# Side chains at a minibinder's interface with a peptidylprolyl isomerase

The starting design was an 89-residue helical minibinder set against a peptidylprolyl isomerase from Sphingomonadales.

Target: MRTSFLGIAALALTSTLSAQEAPTGAPSPNAIVETAAKEEWVQIDTDDLIVMTLAPDAKGEPREVVIQLMPAPFSQGWVSNIRTLARAKWYDGISVNRVQDNYVVQWGDPGYDNPESGEMEQKPLPEGLKVMGEEEYFLQSGFRLDEIKVVAGKPIANDSYSEETYFARGFPLASSLDPEKNNGMQHRRSWPVHCYGMVGVGRNYSPDTGSGAELYTVIGHAPRHLDRNIALVGRIISGMEHLSSLPRGTGELGFYTEEEAELRTPILSVRVVSDLAANGTYQERSAVERKYAYEYLSTESETFAKYAEARANRRDPFFIKPAGGADICNIPVPVRTFDYVRYEPLDGPAPEEAETK

Starting binder: MSEKEKEEKVEKIYKKFLKLFKGMTPEEIEEKFKELAKKNEIFKKIAEKFFKLVSGRNLQPRSIKFFFLDFIEKLLEYLSEEEIEEILK

This is the structural model for those sequences.
């Protein structure tokens, strides 16, 4: 196998006797994340985790996509609707209906507003869904969350779409002066940003804001023109390859045509993980908790600040010239599984010690 | 032991722990665990691994419960229900 310059250069740097004595190169962004203390990681509540089960792939292998839902105060009406739809099992039997290259993958009811599909019947929505206004696409000025520092002591690169960008509670945000409150006070708005793997709500023309029945994720250049125009409800934290690898549709907007009906990947189920953890035997419930024990690197942590700076200015050995900044969408928030291997505290003692007790 | 019997024992022991820790802060619970650990070396080793796993993490309350139930299940692999109850006295 051919060893890359990145692999060789990283090994050469790690062959020095000490990180304190190795000024010849900075650690990579991933190496920085590996140094994070366990206190800097935040477990994702299983009530904020959605598991989407796709039909198996061509090899018969299972496909799961895990979505982290937006935390309060962001998009909570749509987030609530997604839980209602999942609990009603409404998503069961829908499909991926649109794969538009360098843009989005969209799933929902194949009969919904898709004349190219040849599907005409719509799946009835359950009762109890909320209807949100367009003002809920962003947070109004003075909302407490806008006081959260994104990167301690480090600026995020300027943004072409807003006055500043920052991270809060694991999600990328943008902020600008509120153009509707020009009274001599500089009021600001904040909104989530359409980075790769962010999940949004499909809708018709204004004033429709969508219910959450149609969902999409970004698989291309960040479509920042969608910011403040559509609700963002979460991000994919696992299984993105099961969506980004799908065949592109040939319809006008990447929808699968009637002739492409066999390409629509069925969605077998969508479940709130906490519901899975509440049912079954004790062993089954405990296994769910261990399987979905996701945590993200706190975006308010010191290690995230160092990681974000390294993403903006690569100084590890392969790189010659730092870029001088990064788009916020080029700083993915690290996610990992919390140790789900059963600990083995007594794997060493002799059996006679165990037996005498 | 059947899965049903194990679950019943785990739940029973869990309730005894809840009663023992009622009203305690996390720091008081940790100190109580150190006291209990003096009573039994197997309990001590399993408890130390449990705290190494969870201490200092930003865990959700519902997940803390499931990890604690896993700790009790591990205790039952090495100790009888009666031995655990004696430790908890």
């Amino acid at each position: 196998m051919r060893t890359s310059f990145l692999g060789i250069a990283a090994l050469a740097l790690t062959s020095t006797l000490s990180a304190q004595e190795a000024p010849t190169g900075a650690p990579s962004p991933n190496a920085i994340v590996e140094t994070a203390a366990k206190e800097e990681w935040v477990q994702i509540d299983t009530d904020d985790l959605i598991v989407m089960t796709l039909a198996p792939d061509a090899k018969g292998e299972p496909r799961e996509v895990v979505i982290q839902l937006m935390p309060a105060p962001f998009s909570q009406g749509w987030v609530s609707n997604i839980r209602t739809l999942a609990r009603a099992k409404w998503y069961d039997g829908i499909s991926v209906n649109r794969v538009q290259d360098n843009y989005v993958v969209q799933w929902g009811d194949p009969g919904y507003d898709n004349p190219e599909s040849g599907e005409m019947e719509q799946k009835p929505l359950p009762e109890g869904l909320k209807v949100m206004g367009e003002e809920e696409y962003f947070l109004q000025s003075g909302f407490r969350l806008d006081e959260i520092k994104v990167v301690a002591g480090k600026p995020i690169a300027n943004d072409s779409y807003s006055e500043e960008t920052y991270f809060a509670r694991g999600f990328p945000l943008a902020s600008s002066l509120d153009p509707e409150k020009n009274n001599g006070m500089q009021h600001r708005r904040s909104w989530p940003v359409h980075c790769y793997g962010m999940v949004g709500v499909g809708r018709n023309y204004s004033p429709d804001t969508g219910s959450g029945a149609e969902l999409y994720t970004v698989i291309g250049h960040a479509p920042r023109h969608l910011d403040r125009n559509i609700a963002l409800v979460g991000r994919i934290i696992s299984g993105m390859e099961h969506l980004s690898s799908l065949p592109r549709g040939t319809g006008e907007l990447g929808f699968y045509t009637e002739e492409e009906a066999e390409l629509r990947t069925p969605i077998l189920s969508v479940r709130v993980v906490s519901d899975l953890a509440a049912n079954g035997t004790y062993q089954e419930r405990s296994a769910v908790e261990r399987k979905y024990a996701y945590e993200y690197l706190s975006t308010e942590s010191e290690t995230f600040a160092k990681y974000a700076e390294a993403r903006a200015n690569r100084r590890d050995p392969f790189f010659i010239k730092p870029a001088g900044g990064a788009d916020i969408c080029n700083i993915p928030v690290p996610v990992r599984t919390f140790d789900y291997v059963r600990y083995e505290p007594l794997d060493g003692p002799a059996p006679e010690e165990a037996e005498t007790k | 032991m059947s899965e049903k019997e194990k679950e019943e024992k785990v739940e029973k022991i869990y309730k005894k722990f809840l009663k023992l820790f009622k009203g305690m802060t996390p720091e008081e619970i940790e100190e109580k665990f150190k006291e209990l650990a003096k009573k039994n070396e197997i309990f001590k080793k399993i408890a130390e691994k449990f705290f190494k796993l969870v201490s200092g993490r930003n865990l959700q309350p519902r997940s803390i419960k499931f990890f604690f139930l896993d700790f009790i299940e591990k205790l039952l692999e090495y100790l009888s229900e009666e031995e655990i109850e004696e430790i908890l006295k």

The binder's helices 1 and 4 flanked target Tyr282, helix 3 reached target Pro345 and Leu346, and the loop before helix 4 ran along target Lys38 to Asp45. All structures and outcomes here were computed, with each change judged from a predicted interface rather than an experiment. Substitutions always refer to the binder.

## Helix 4 and the adjoining loop

The first design combined Lys49→Gln, Ser63→Thr, Phe66→Leu and Phe67→Met. On the target, Lys49 had touched Pro345, Ser63 had hydrogen-bonded to Gln43 and Glu289, Phe66 had lain against Ala277, Arg285 and Glu289, and Phe67 against Phe338. Of the two designs, the variant was the better predicted binder and became the running best. The pose shifted: Gln49 hydrogen-bonded to target Glu344's backbone, Leu66 reached target Ser286, and Thr63 and Met67 met target Tyr340. Trading aromatic rings for smaller side chains may have let helix 4 settle.

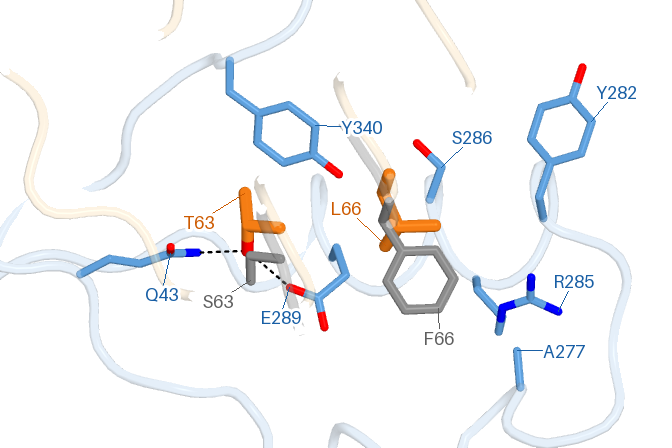
Phe66→Leu and Ser63→Thr near target Gln43, Glu289 and Tyr340, with old side chains gray, new ones orange and target residues blue. Throughout, dashed lines are the polar contacts of just the one model drawn; a bond that most other predictions lack is treated as absent in the text.

Next came Glu3→Asp, Asn58→Tyr, Leu69→Ile and Leu79→Met. Glu3 had hydrogen-bonded to target Gln283 and Asn58 to the backbone of target Glu39, Trp41 and Gln43; Leu69 had touched target Tyr282, and Leu79 nothing consistently. Predicted binding was severely impaired, and no reliable pose emerged. Tyrosine may have been unable to replace asparagine's compact bonding to the target backbone.

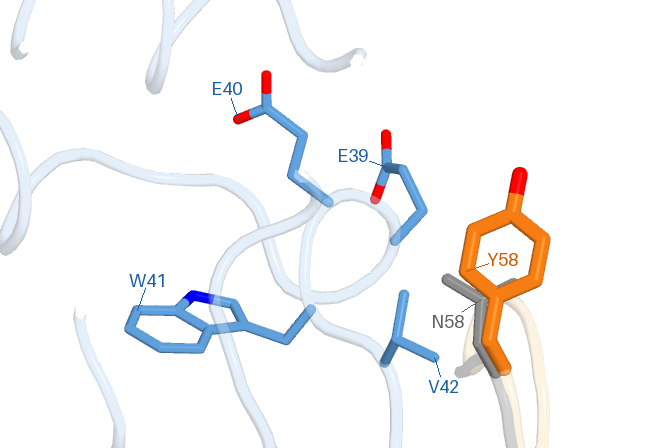
Asn58→Tyr, laid onto the earlier pose, beside target Glu39 to Val42.

Arg62→Tyr, Leu66→Thr, Met67→Val and Leu79→Trp followed. Arg62 had formed a salt bridge with target Asp45, while Leu66 and Met67 held their recently made contacts. This variant was predicted to bind less avidly than the running best. In a shifted pose, Tyr62 lacked the salt bridge and Thr66 no longer touched target Arg285, either a plausible cost.

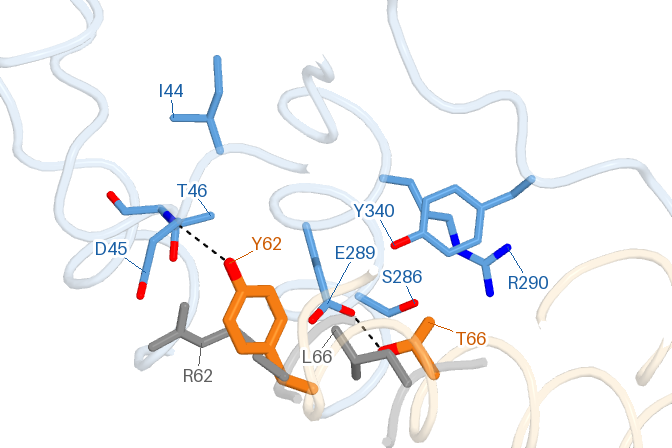
Arg62→Tyr and Leu66→Thr near target Asp45, Thr46, Ser286 and Glu289.

Another design carried Gln49→Glu, Leu76→Phe, Tyr78→Asn and Ser80→Thr. Gln49 had contacted target Tyr343 and Glu344, and Tyr78 target Leu346; the others had no stable partner. It was predicted to bind less strongly than the running best. Asn78 only grazed Leu346, and Glu49 lost the bond to Glu344, probably because a carboxylate cannot donate a hydrogen bond as an amide can.

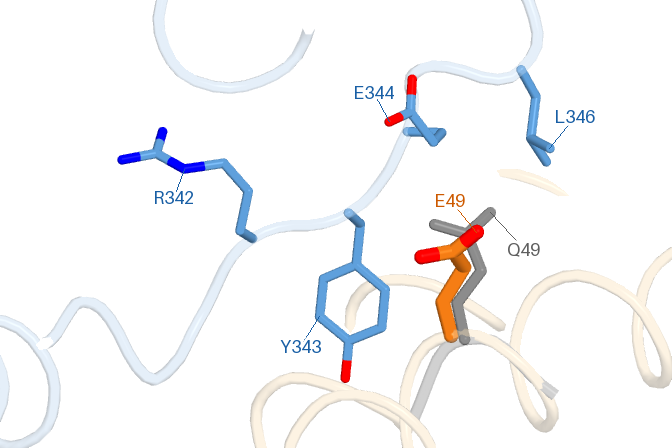
Gln49→Glu beside target Tyr343 and Glu344.

Gln60→Ser, Arg62→Pro, Met67→Leu and Leu79→Phe were then combined. Gln60 had lain against target Gln43 and Asp45, beside Arg62's salt bridge; Met67 had touched target Tyr340. Predicted affinity fell sharply. The pose moved, Pro62 scarcely reached Asp45, and Leu67 left Tyr340. Proline removed a positive charge and may also have distorted the helix.

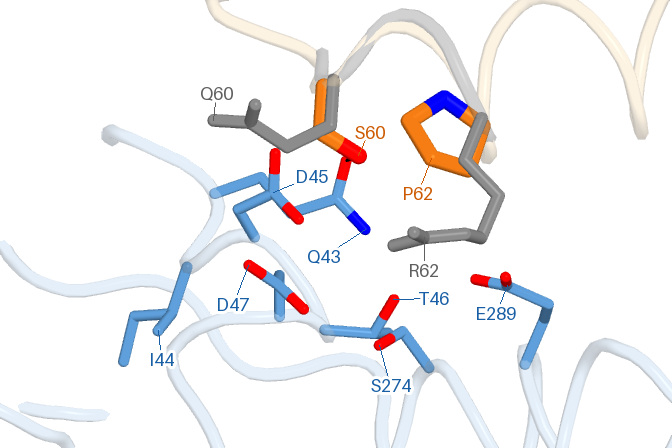
Gln60→Ser and Arg62→Pro near target Gln43, Asp45 and Glu289.

The next design made Glu7→Lys, Gln49→Glu, Gln60→Glu and Met67→Leu. Glu7 had rested on target Thr281 and Tyr282, and the others on target Glu344, Asp45 and Tyr340, respectively. The running best was by far the better predicted binder. The variant could not be placed confidently; new negative charges beside the acidic Glu344 and Asp45 may have been repelled.

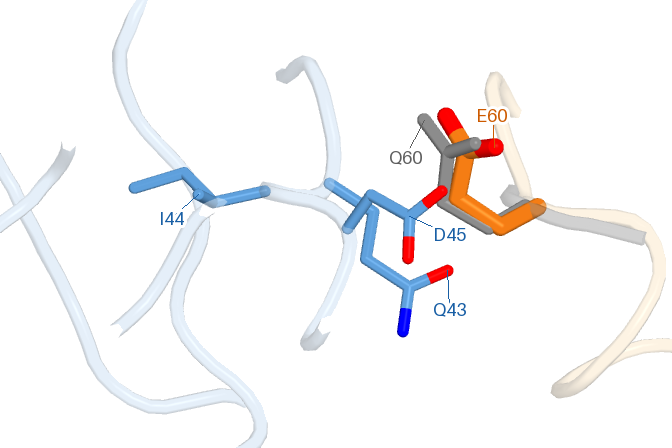
Gln60→Glu beside target Gln43, Ile44 and Asp45.

Arg62→Lys, Leu66→Asn, Lys74→Thr and Tyr78→Asn altered residues that had touched target Asp45, Arg285 to Glu289, Tyr343 and Leu346, respectively. Modelled binding was impaired. Lys62 formed salt bridges with target Asp45 and Asp47, but Asn66 retained only target Ser286. Lost nonpolar packing may have outweighed the added charge pairing.

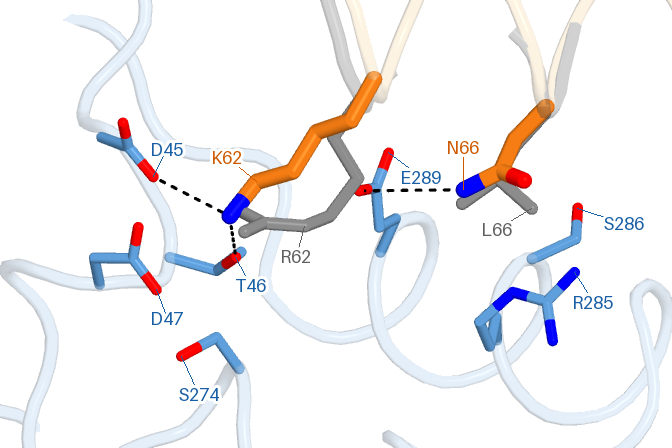
Arg62→Lys and Leu66→Asn near target Asp45, Asp47 and Ser286.

Arg62→Asn, Thr63→Gln, Asp70→Tyr and Phe71→Tyr came next. Besides Arg62's salt bridge, these positions had supplied Thr63's bonds to target Gln43 and Glu289, Asp70's contact with target Val341, and Phe71's slight touch on target Tyr343. The variant was expected to bind far less avidly and had no dependable pose. Lost charge or added bulk could have been responsible.

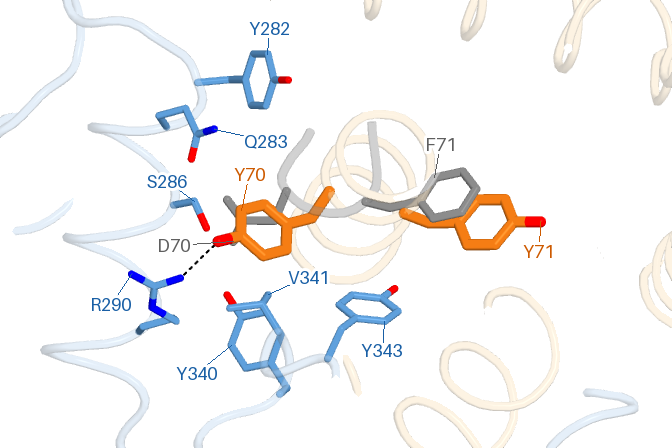
Asp70→Tyr and Phe71→Tyr near target Arg290, Val341 and Tyr343.

Gln49→Tyr, Gly56→Asp, Arg57→Gln and Arg62→Tyr were tried together. Gln49 and Gly56 had bonded to the backbone of target Glu344 and Glu39, and the arginines had paired with target Glu295 and Asp45. The variant was computed to bind much less strongly, with its placement uncertain. Removing positive charges while adding a negative one probably suited this acidic surface poorly.

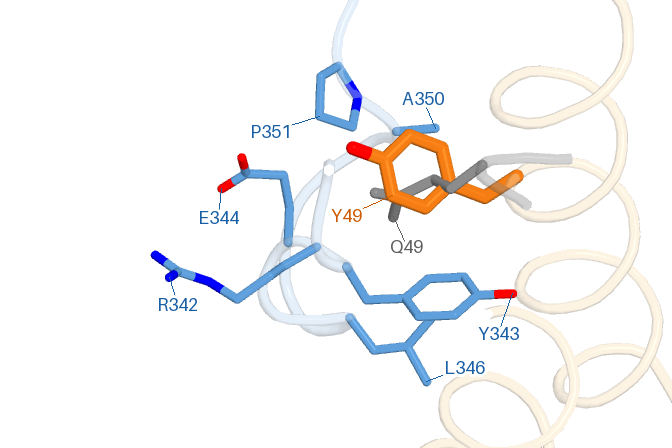
Gln49→Tyr near target Tyr343, Glu344 and Leu346.

## Around target Tyr282 and Asp45

Leu69→Ile and Ser80→Val changed a residue touching target Tyr282 and one with no lasting contact. Predicted affinity fell. Ile69 still met Tyr282, but binder Glu3 lost its bond to target Gln283, and binder Glu7 its packing on target Thr281 and Tyr282. Isoleucine's branching close to the backbone may have nudged helix 1.

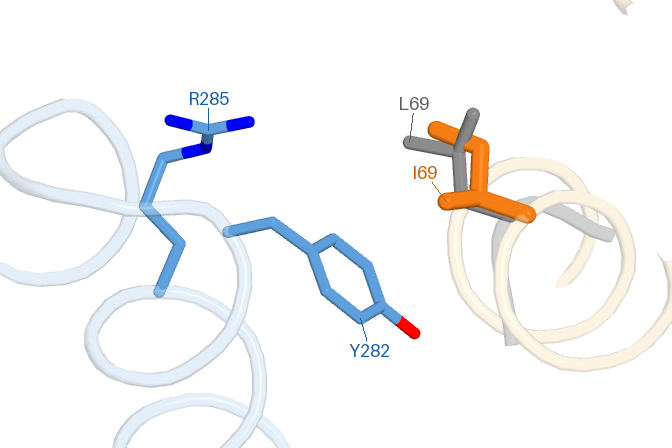
Leu69→Ile beside target Tyr282 and Arg285.

Leu53→Ser was paired with Arg62→Lys. Leu53 had leaned on target Tyr343, and Arg62 had bonded to target Asp45 and Thr46. Here the better predicted binder was the variant, which became the running best. Ser53 touched target Val341, while Lys62 kept those bonds and again reached target Asp47. That extra salt bridge plausibly helped, though serine's contribution could not be separated.

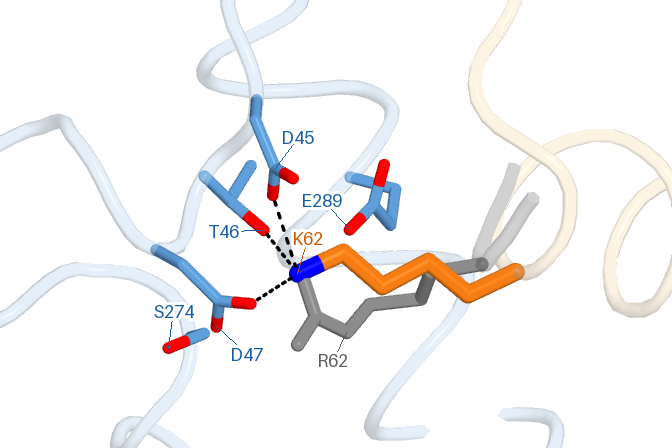
Arg62→Lys beside target Asp45, Thr46 and Asp47.

Glu7→Lys and Met67→Leu then returned as a pair, replacing residues that had touched target Thr281 and Tyr282, and target Tyr340, respectively. Predicted binding was impaired. Leu67 still met Tyr340, but Lys7 sat close to target Arg285, suggesting repulsion between like charges.

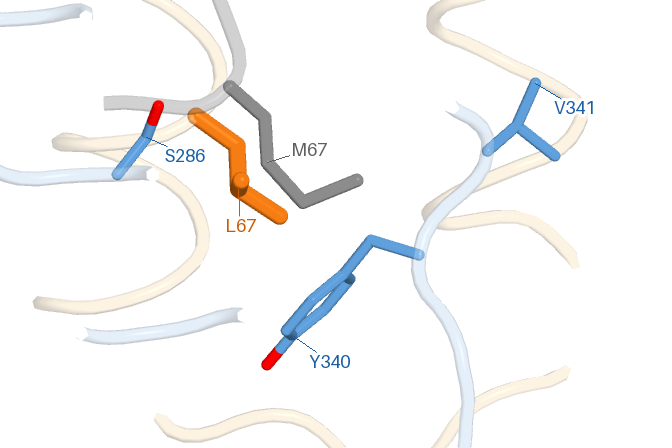
Met67→Leu beside target Tyr340 and Val341.

## The face of helix 4

Ser55→Lys, Asp70→Glu, Phe71→Gly and Glu73→Asp followed. Ser55's backbone had bonded to target Lys38, Asp70 to target Ser286 and Arg290, and Glu73 to target Tyr282 and Gln283; Phe71 had only brushed target Tyr343. The variant was predicted to bind more avidly and became the running best. Lys55 kept the backbone bond, and Asp73 held Tyr282 but not Gln283. Glu70 retained its bonds and added packing on Ser286 and Tyr343, so its longer reach may have helped.

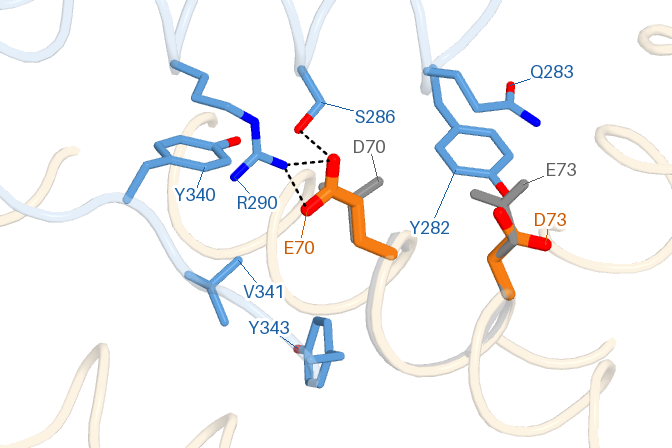
Asp70→Glu and Glu73→Asp near target Tyr282, Ser286, Arg290 and Tyr343.

The next design held Leu66→His and Tyr78→Ile. Leu66 had nestled among target Tyr282, Arg285, Ser286 and Glu289; Tyr78 had bonded to target Leu346's backbone and covered target Ala350 and Pro351. It was predicted to bind far less strongly. His66 lost Tyr282, and Ile78 kept only packing on Leu346, probably because it lacked tyrosine's reach and hydroxyl.

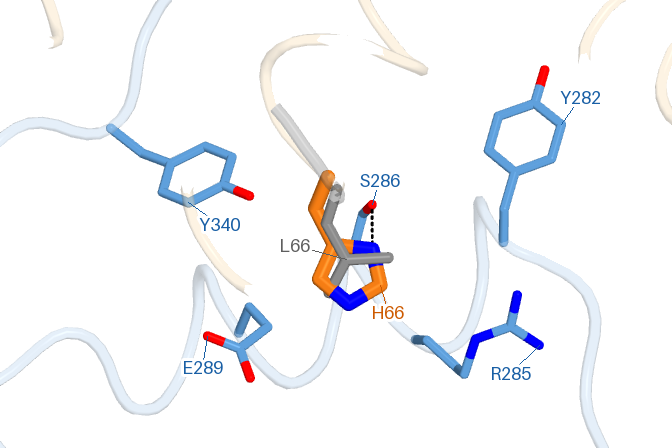
Leu66→His near target Tyr282, Arg285, Ser286 and Glu289.

Lys62→Val and Leu76→Asn replaced the partner of target Asp45, Thr46 and Asp47, and a residue without stable target contact. Computed affinity fell. Val62 merely grazed target Glu289, making the lost salt bridges the likeliest cause.

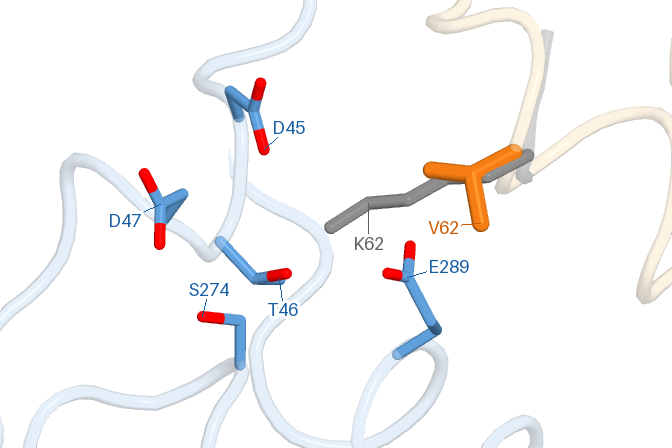
Lys62→Val near target Asp45, Asp47 and Glu289.

Ile46→Thr, Met67→Leu, Glu70→Asp and Gly71→Ile were also combined. On the target, Ile46 had touched Tyr343 and Leu346, Met67 Tyr340, Val341 and Tyr343, and Glu70 Ser286, Arg290 and Tyr343; Gly71 had hardly reached Tyr343. The running best was much the better predicted binder. Asp70 kept its salt bridge, but Thr46 nearly lost contact and Leu67 retained only Tyr340, suggesting that thinner hydrophobic packing was costly.

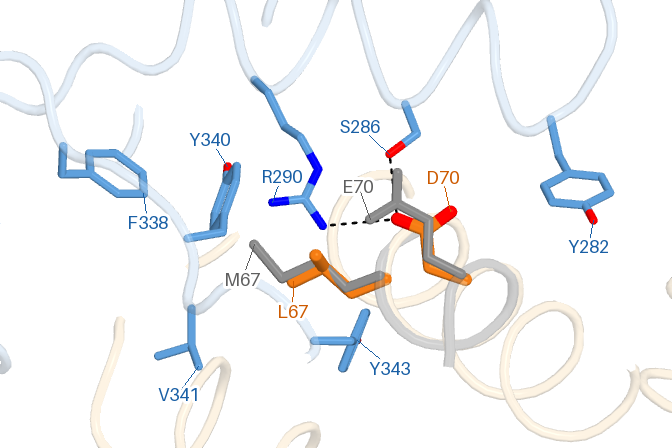
Glu70→Asp and Met67→Leu near target Arg290, Tyr340, Val341 and Tyr343.

## What the target wants

The best design overall was the one completed by Ser55→Lys, Asp70→Glu, Phe71→Gly and Glu73→Asp. Its interface was confidently modelled, and it was predicted to bind far better than the start.

Final binder: MSEKEKEEKVEKIYKKFLKLFKGMTPEEIEEKFKELAKKNEIFKKIAEQFFKSVKGRNLQPKTIKLMFLEGIDKLLEYLSEEEIEEILK

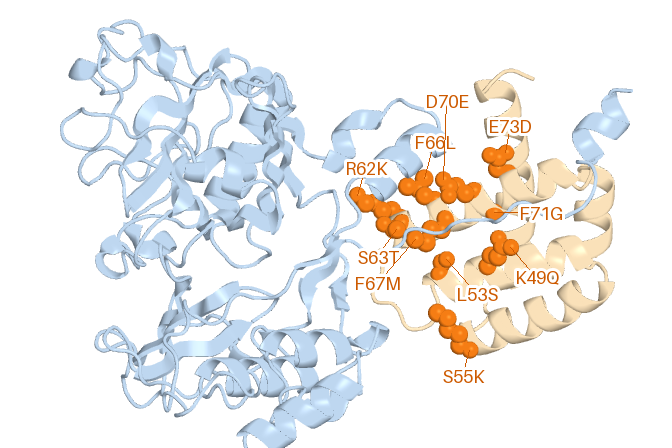
The final complex, with the target pale blue, the binder pale orange and side chains that differ from the start shown as orange spheres.

Because substitutions came in groups, single-position preferences remained inferences. The predictions favored a binder with Lys62 facing target Asp45 and Asp47, Arg57 facing target Glu295, and Glu70 facing target Arg290. They favored small polar Thr63 between target Gln43 and Glu289, and the amides of Gln49 and Asn58 against the target backbone. For packing, they favored Leu66 and Leu69 beside target Tyr282, flexible Met67 on target Tyr340 and Val341, and Ile46 and Tyr78 on target Leu346.

They disfavored designs with an uncharged residue at binder position 62, a polar one at 66, leucine at 67, lysine at 7, glutamate at 49, or a smaller side chain at 78.